Engineer: The target is spermidine synthase from Campylobacterales: MANHYLEMLVHVPLSTHKEPQKVLVVTDRKEEIGNELEKQKLFLNLETTFSDSDSFKNLESESFDVAIFESGDLDEVSISHINRILNSNGVVSSSGNFETLKKFSSAFRIAMPYLTFEIEEKSEISILASKFYHPTADINLQRADFIDNCEYYNSDTHTSSFVMPNYIKNQIRDFVRN

The starting design is a 68-residue minibinder: PTPKQEEQARRLIEVLIRKGGLNPRSTPADLKATLRGVWGGNSEMLAVVDDHFPAVLALFEQALREAQ

Modelled complex:
């Protein structure tokens, strides 16, 4: 069964980065996220490191291009380590809520929520944080337009997922970083 | 190209044809430009396109025949 949320959690950050090679993943769903990463290997030679919510803090500074976090509530210390571990062009996607977004915004140049919209299921937000690339301005359409075997993700759902209604814009205005 | 590189090229070409990124009217120059664009972040496959283009073109021509 396809997981729409995981497609978006994986492919949004990978399509935002121009040349991802080294990917850090912290998740309880390693097989499912690994299957999404395999879809990108049509285009890219990804080197994936799976870690956990504690061990990742021991990783070397500036050693990863992309990080994908599907873990519990990330604290400010964890997010500071994510920033440290990512290189200067690094991109991270994370599960979380607007409090998580606020923490990312204190450490990253770009910090934006995006929505996996569902008609008959609960819609869920994710956070995209970045040190350089912008998720809608810098999207790599040459990969995003041609990724195969996605039920949900495409270049249109990628960019539209960052569009927010006014009540959300008002709620996050003071800490979102576009 | 190695068998692994050939398979990766064959799979990408098949997807591009199915999704409209390549078609029977694509010239050899079009093919090269498209593959270089998609593989911009993949130096190994960029080298395959640049150094072994006749083999890549043959894969494209075969994929077009199989799609008919």

How does it sit?

Analyst: All structures and outcomes here are computed, and none is measured. The binder's first helix lays L12, V15, L16 and K19 across target L42, F43, F146 and D148, while binder R18 forms a salt bridge with D148. From the second helix, V38 and W39 rest against target F43. Binder Q8, W39, N42 and E44 make hydrogen bonds along the target stretch from K41 to N45.

Engineer: What happens with the binder replacement E44→K?

Analyst: E44, in the third helix, hydrogen-bonds to target N45. The candidate underperforms in silico. Lysine only grazes N45, so the lost bond may be the cost.

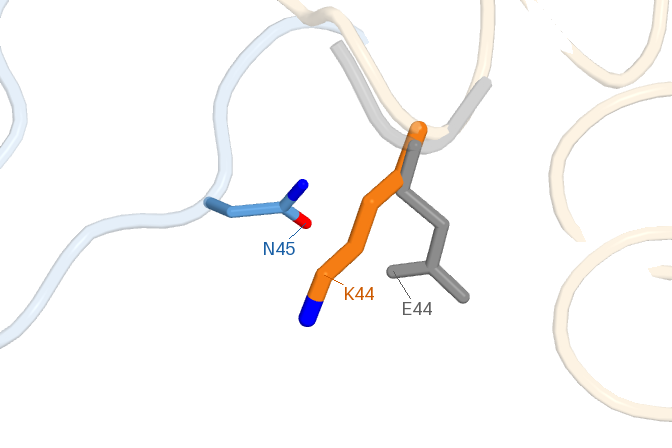
E44→K beside target N45, with the old side chain gray, the new one orange and target residues blue. In every panel, a dashed line is a polar contact in that particular model; the description keeps to bonds found in a majority of the models.

Engineer: And L16→I?

Analyst: L16 leans on target F146. This is predicted to bind better and becomes the running best. Isoleucine keeps that contact, while binder K19 loses its contact with target D148. The branched shape may suit the aromatic ring, though the contacts don't explain the gain.

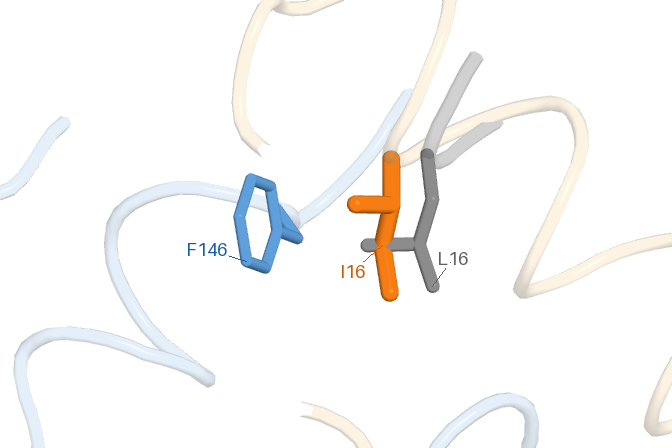
L16→I beside target F146.

Engineer: What about R18→L/V38→S?

Analyst: R18 pairs with target D148, and V38 nestles among target F43, Q142 and F146. Predicted affinity is lower. Leucine makes no lasting contact, serine keeps only F43, and binder Q8 loses a backbone bond to target L42. Losing either the charge pair or the nonpolar cover could be responsible.

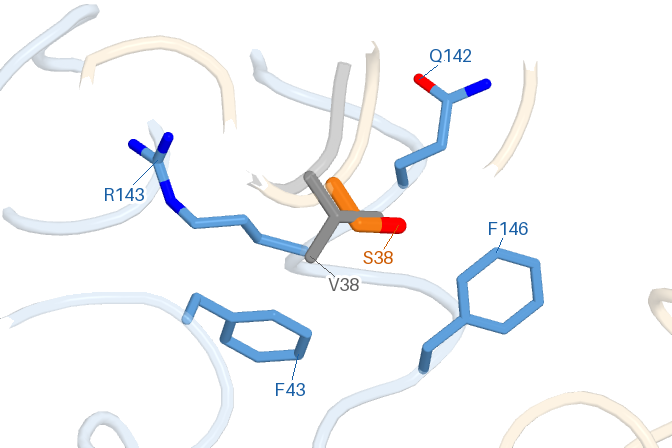
V38→S with target F43, Q142, R143 and F146.

Engineer: How does L12→I/T34→S fare?

Analyst: L12 touches target F43, while T34, in the second helix, skims target Q142 and F146. The pair is computed to be unfavorable. I12 adds target L42, and S34 skims only Q142. These small shifts leave the cause unclear.

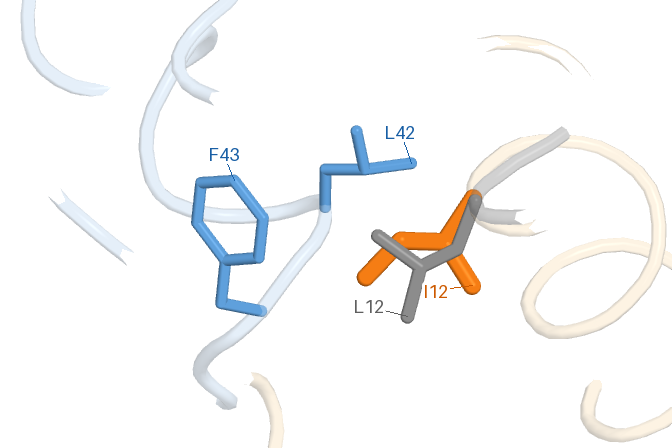
L12→I with target L42 and F43.

Engineer: And V15→I?

Analyst: V15 lies against target D148. Predicted binding is about level, so valine stays. Isoleucine meets the same residue, and binder Q8 gains contact with target L42, apparently to little effect.

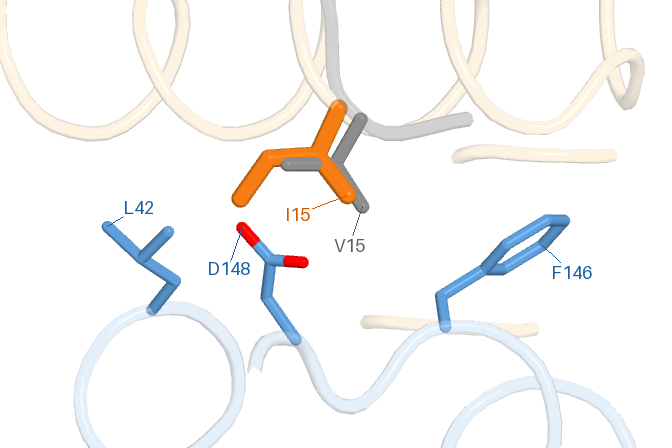
V15→I with target L42, F146 and D148.

Engineer: What does T34→F/N42→Q do?

Analyst: T34 lightly brushes target Q142 and F146. Loop residue N42 hydrogen-bonds to target N45 and the backbone of F43. The candidate is predicted to bind far worse, and its placement is too uncertain to read contacts from. The bulky ring might crowd the interface, or the longer amide might misalign the loop's bonds.

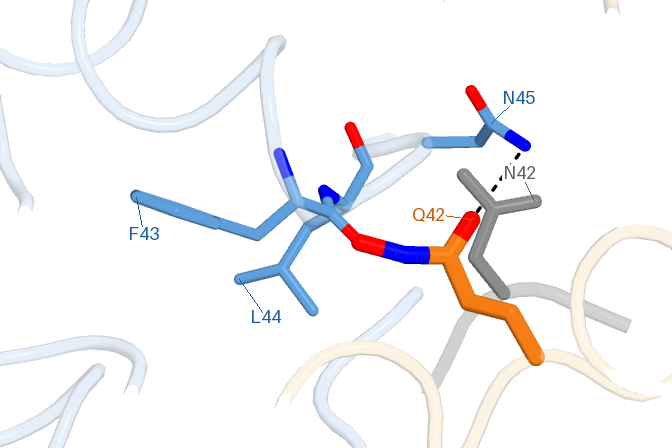
N42→Q with target F43, L44 and N45.

Engineer: How about R18→F/E44→G?

Analyst: R18 bridges to target D148, and E44 now only grazes target N45. Predicted affinity is much lower. Neither new residue holds a contact, and binder N42 loses its bond to N45. The missing salt bridge probably matters, and glycine may also loosen the third helix.

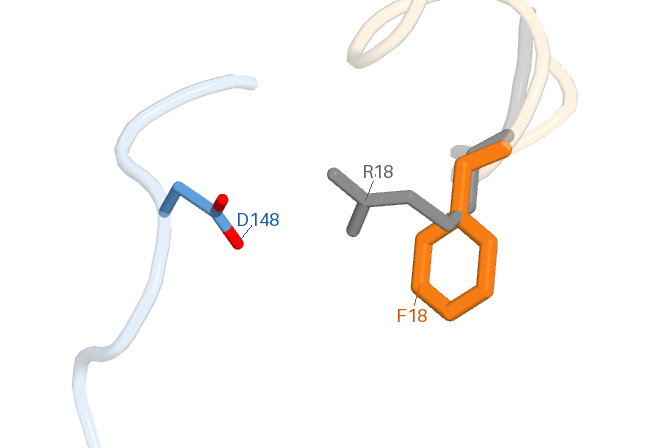
R18→F beside target D148.

Engineer: And Q8→R/G40→S?

Analyst: Q8, in the first helix, bonds to the backbone of target K41 and L42. G40, in the loop, brushes target E19. This candidate outperforms the running best in silico, and both replacements carry forward. R8 keeps those bonds, lies along L42, and adds bonds to target N45 and the L44 backbone. S40 bonds to target N140, although binder K19 loses its backbone bond to target I147. Arginine's reach and hydrogen-bond donors suit exposed carbonyls, but either replacement could supply the gain.

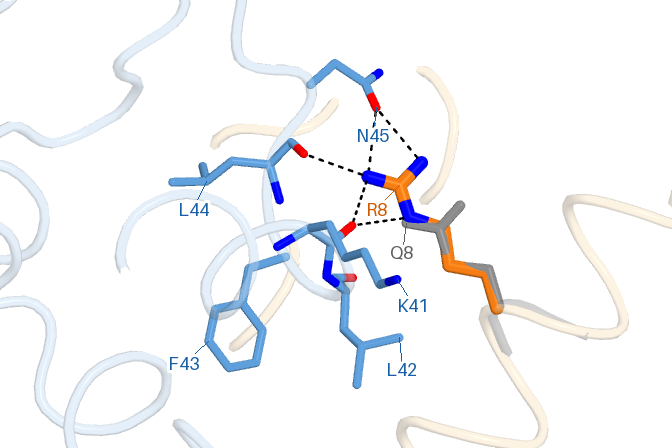
Q8→R with target K41 through N45.

Engineer: What about W39→F/L59→D?

Analyst: W39 touches target F43 and bonds to the backbone of target L42. L59, in the third helix, has no stable target contact. The pair is computed to be strongly unfavorable. F39 keeps F43 but cannot donate the bond. D59 also stays off the target, and its charge may disturb the binder's own fold.

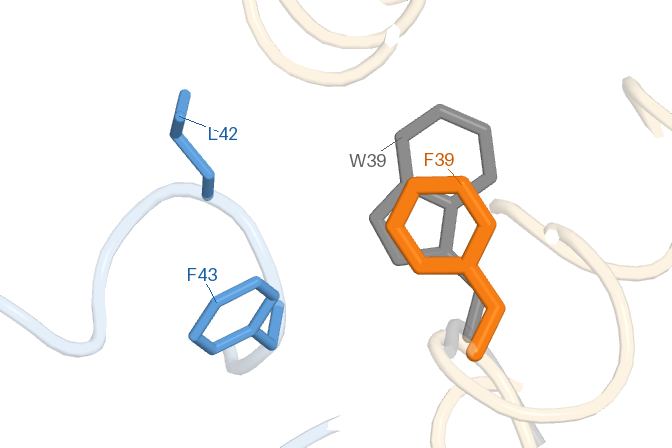
W39→F with target L42 and F43.

Engineer: And W39→F alone?

Analyst: The same tryptophan contacts, target L42 and F43, are at stake. This underperforms in silico, though less severely. Only the F43 contact remains, suggesting that the bond or the larger ring helps here, and that L59→D did additional harm.

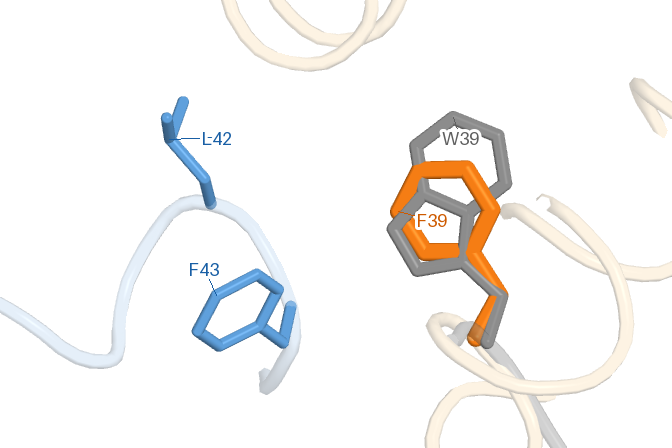
W39→F beside target L42 and F43.

Engineer: What comes of V38→A?

Analyst: V38 meets target F43, Q142 and F146. Computed affinity hardly moves, and valine is kept. Alanine retains F43 and Q142, so reaching F146 from here seems dispensable.

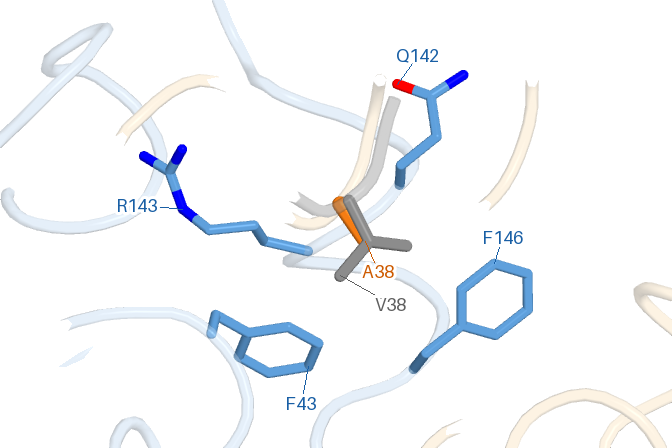
V38→A with target F43, Q142, R143 and F146.

Engineer: And E61→K?

Analyst: E61 sits in the third helix without engaging the target. The replacement is neutral in silico and is not adopted. Lysine makes no lasting contact either, which probably explains why reversing the charge is tolerated.

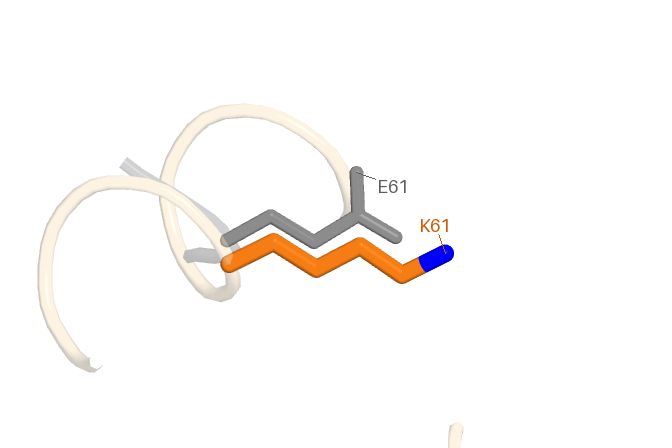
E61→K, with no target residue near enough to draw.

Engineer: How does R11→T/I16→R do?

Analyst: In the first helix, R11 rests on target L42 and I16 on target F146. The candidate is predicted to bind much worse. Both contacts persist, R16 adds hydrogen bonds to target Q142, and binder L12 picks up L42. However, binder V38 loses F146, and S40 loses target N140. Arginine may displace its neighbors, though threonine could contribute too. New hydrogen bonds do not guarantee a gain.

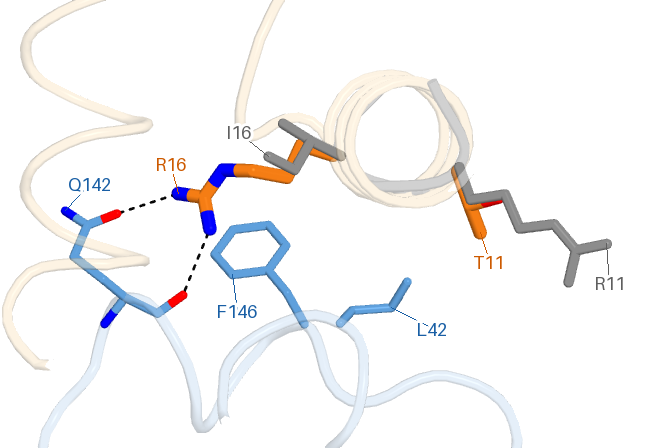
R11→T/I16→R with target L42, Q142 and F146.

Engineer: What about V15→I/K19→E?

Analyst: V15 touches target D148, and K19 touches target F146. Predicted affinity is lower. Both contacts survive, and I15 also reaches F146. Since V15→I was neutral earlier, suspicion falls on glutamate, whose negative charge may repel D148.

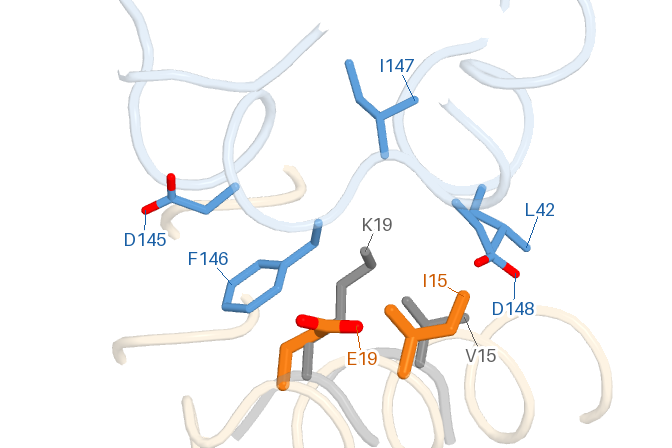
V15→I/K19→E with target L42 and D145 through D148.

Engineer: And G41→E?

Analyst: Loop residue G41 only skims target K18, E19 and L44. The replacement is computed to be highly unfavorable. Glutamate forms a salt bridge with K18 but also presses against the like-charged E19. Binder S40 and E44 lose their bonds to target N140 and N45, respectively. Repulsion or a distorted loop probably outweighs the new bridge.

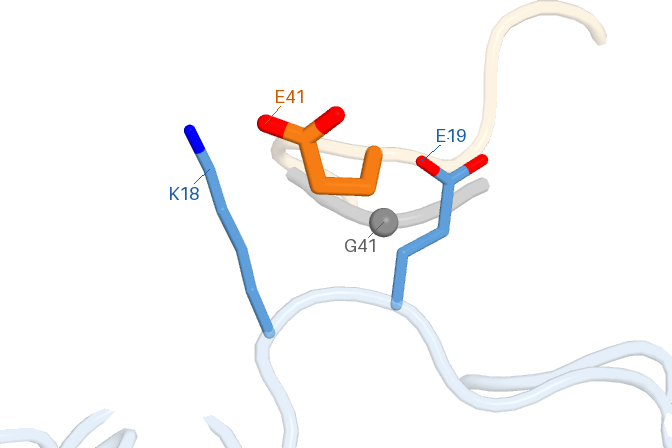
G41→E with target K18 and E19.

Engineer: What happens with V38→Q/N42→Q?

Analyst: V38 sits among target F43, Q142 and F146, and N42 bonds to the F43 backbone. This underperforms badly in silico, with no reliable placement on the target. Both candidates containing N42→Q end this way, hinting that asparagine's length matters, although neither isolates it.

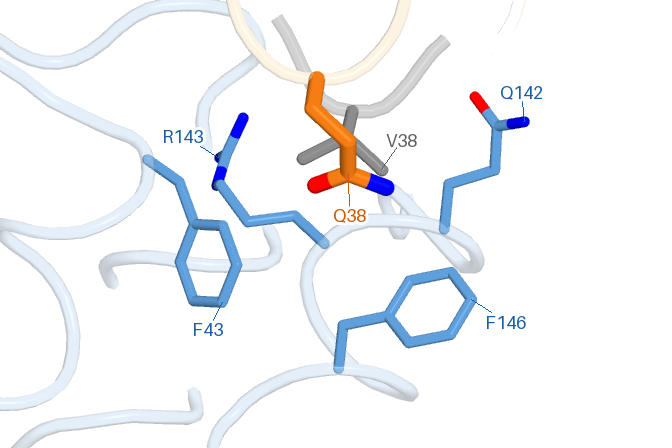
V38→Q with target F43, Q142, R143 and F146.

Engineer: And R18→M/V38→L?

Analyst: R18 pairs with target D148, while V38 contacts target F43, Q142 and F146. Predicted affinity is far lower. Leucine keeps valine's partners, but methionine holds none, and binder R8 loses its grip on target L42. The lost salt bridge is again a likely cause, perhaps compounded by leucine's bulk.

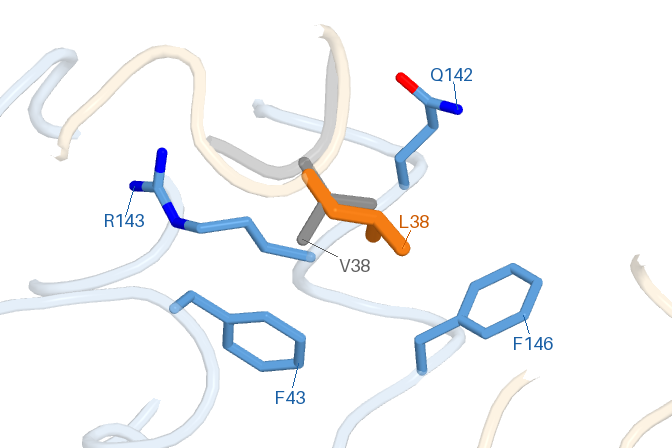
V38→L with target F43, Q142, R143 and F146.

Engineer: How about L12→A/W39→F?

Analyst: Both old residues touch target F43, and W39 also bonds to the backbone of target L42. The pair is predicted to bind better and becomes the running best. A12 and F39 both keep F43, while the backbone bond disappears, as does binder E44's bond to target N45. W39→F alone was unfavorable, so L12→A makes the difference in this setting. The smaller pair may settle more comfortably around F43, but the contacts don't show why.

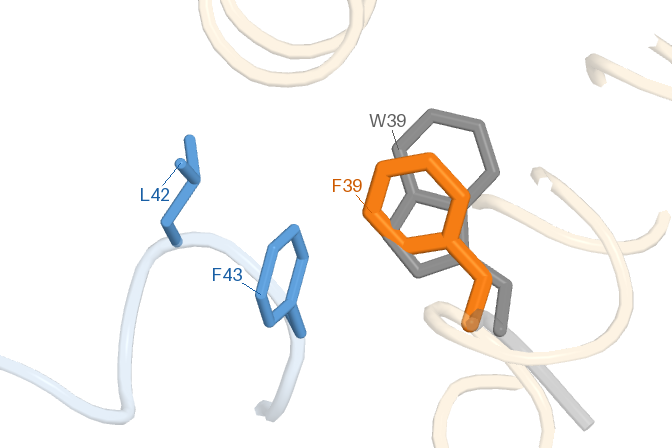
W39→F with target L42 and F43.

Engineer: Which design is best overall?

Analyst: The one carrying Q8→R/L12→A/L16→I/W39→F/G40→S. It is predicted to bind far better than the start, with a confidently modelled interface: PTPKQEERARRAIEVIIRKGGLNPRSTPADLKATLRGVFSGNSEMLAVVDDHFPAVLALFEQALREAQ

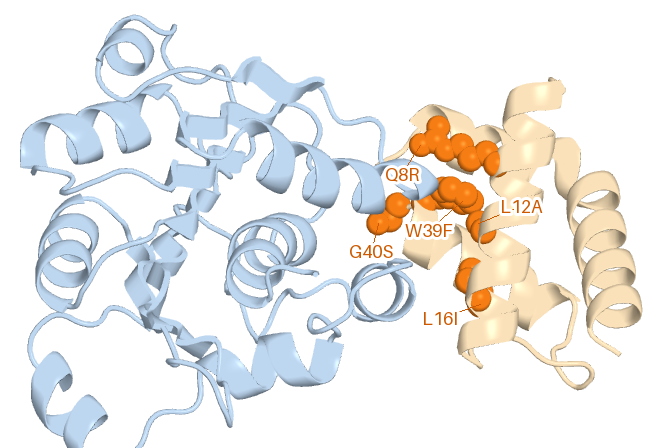
The final complex, with the target pale blue, the binder pale orange and the changed side chains as orange spheres.

Engineer: What does this target want from a binder?

Analyst: The predictions favor compact nonpolar cover for target F43 and F146: isoleucine at binder position 16, valine or alanine at 38, and alanine at 12 together with phenylalanine at 39. Around that patch, they favor binder R18 for target D148, R8 and N42 for the backbone and amide along target K41 to N45, and S40 for target N140. Support for these polar residues comes from paired replacements, so their individual shares are uncertain.

The predictions argue against glutamate at binder position 41, lysine at 44, and phenylalanine at 39 while 12 remains leucine. Less directly, they discourage removing the charge at 18, lengthening 42, placing arginine at 16, and putting an acidic side chain at 19 or 59.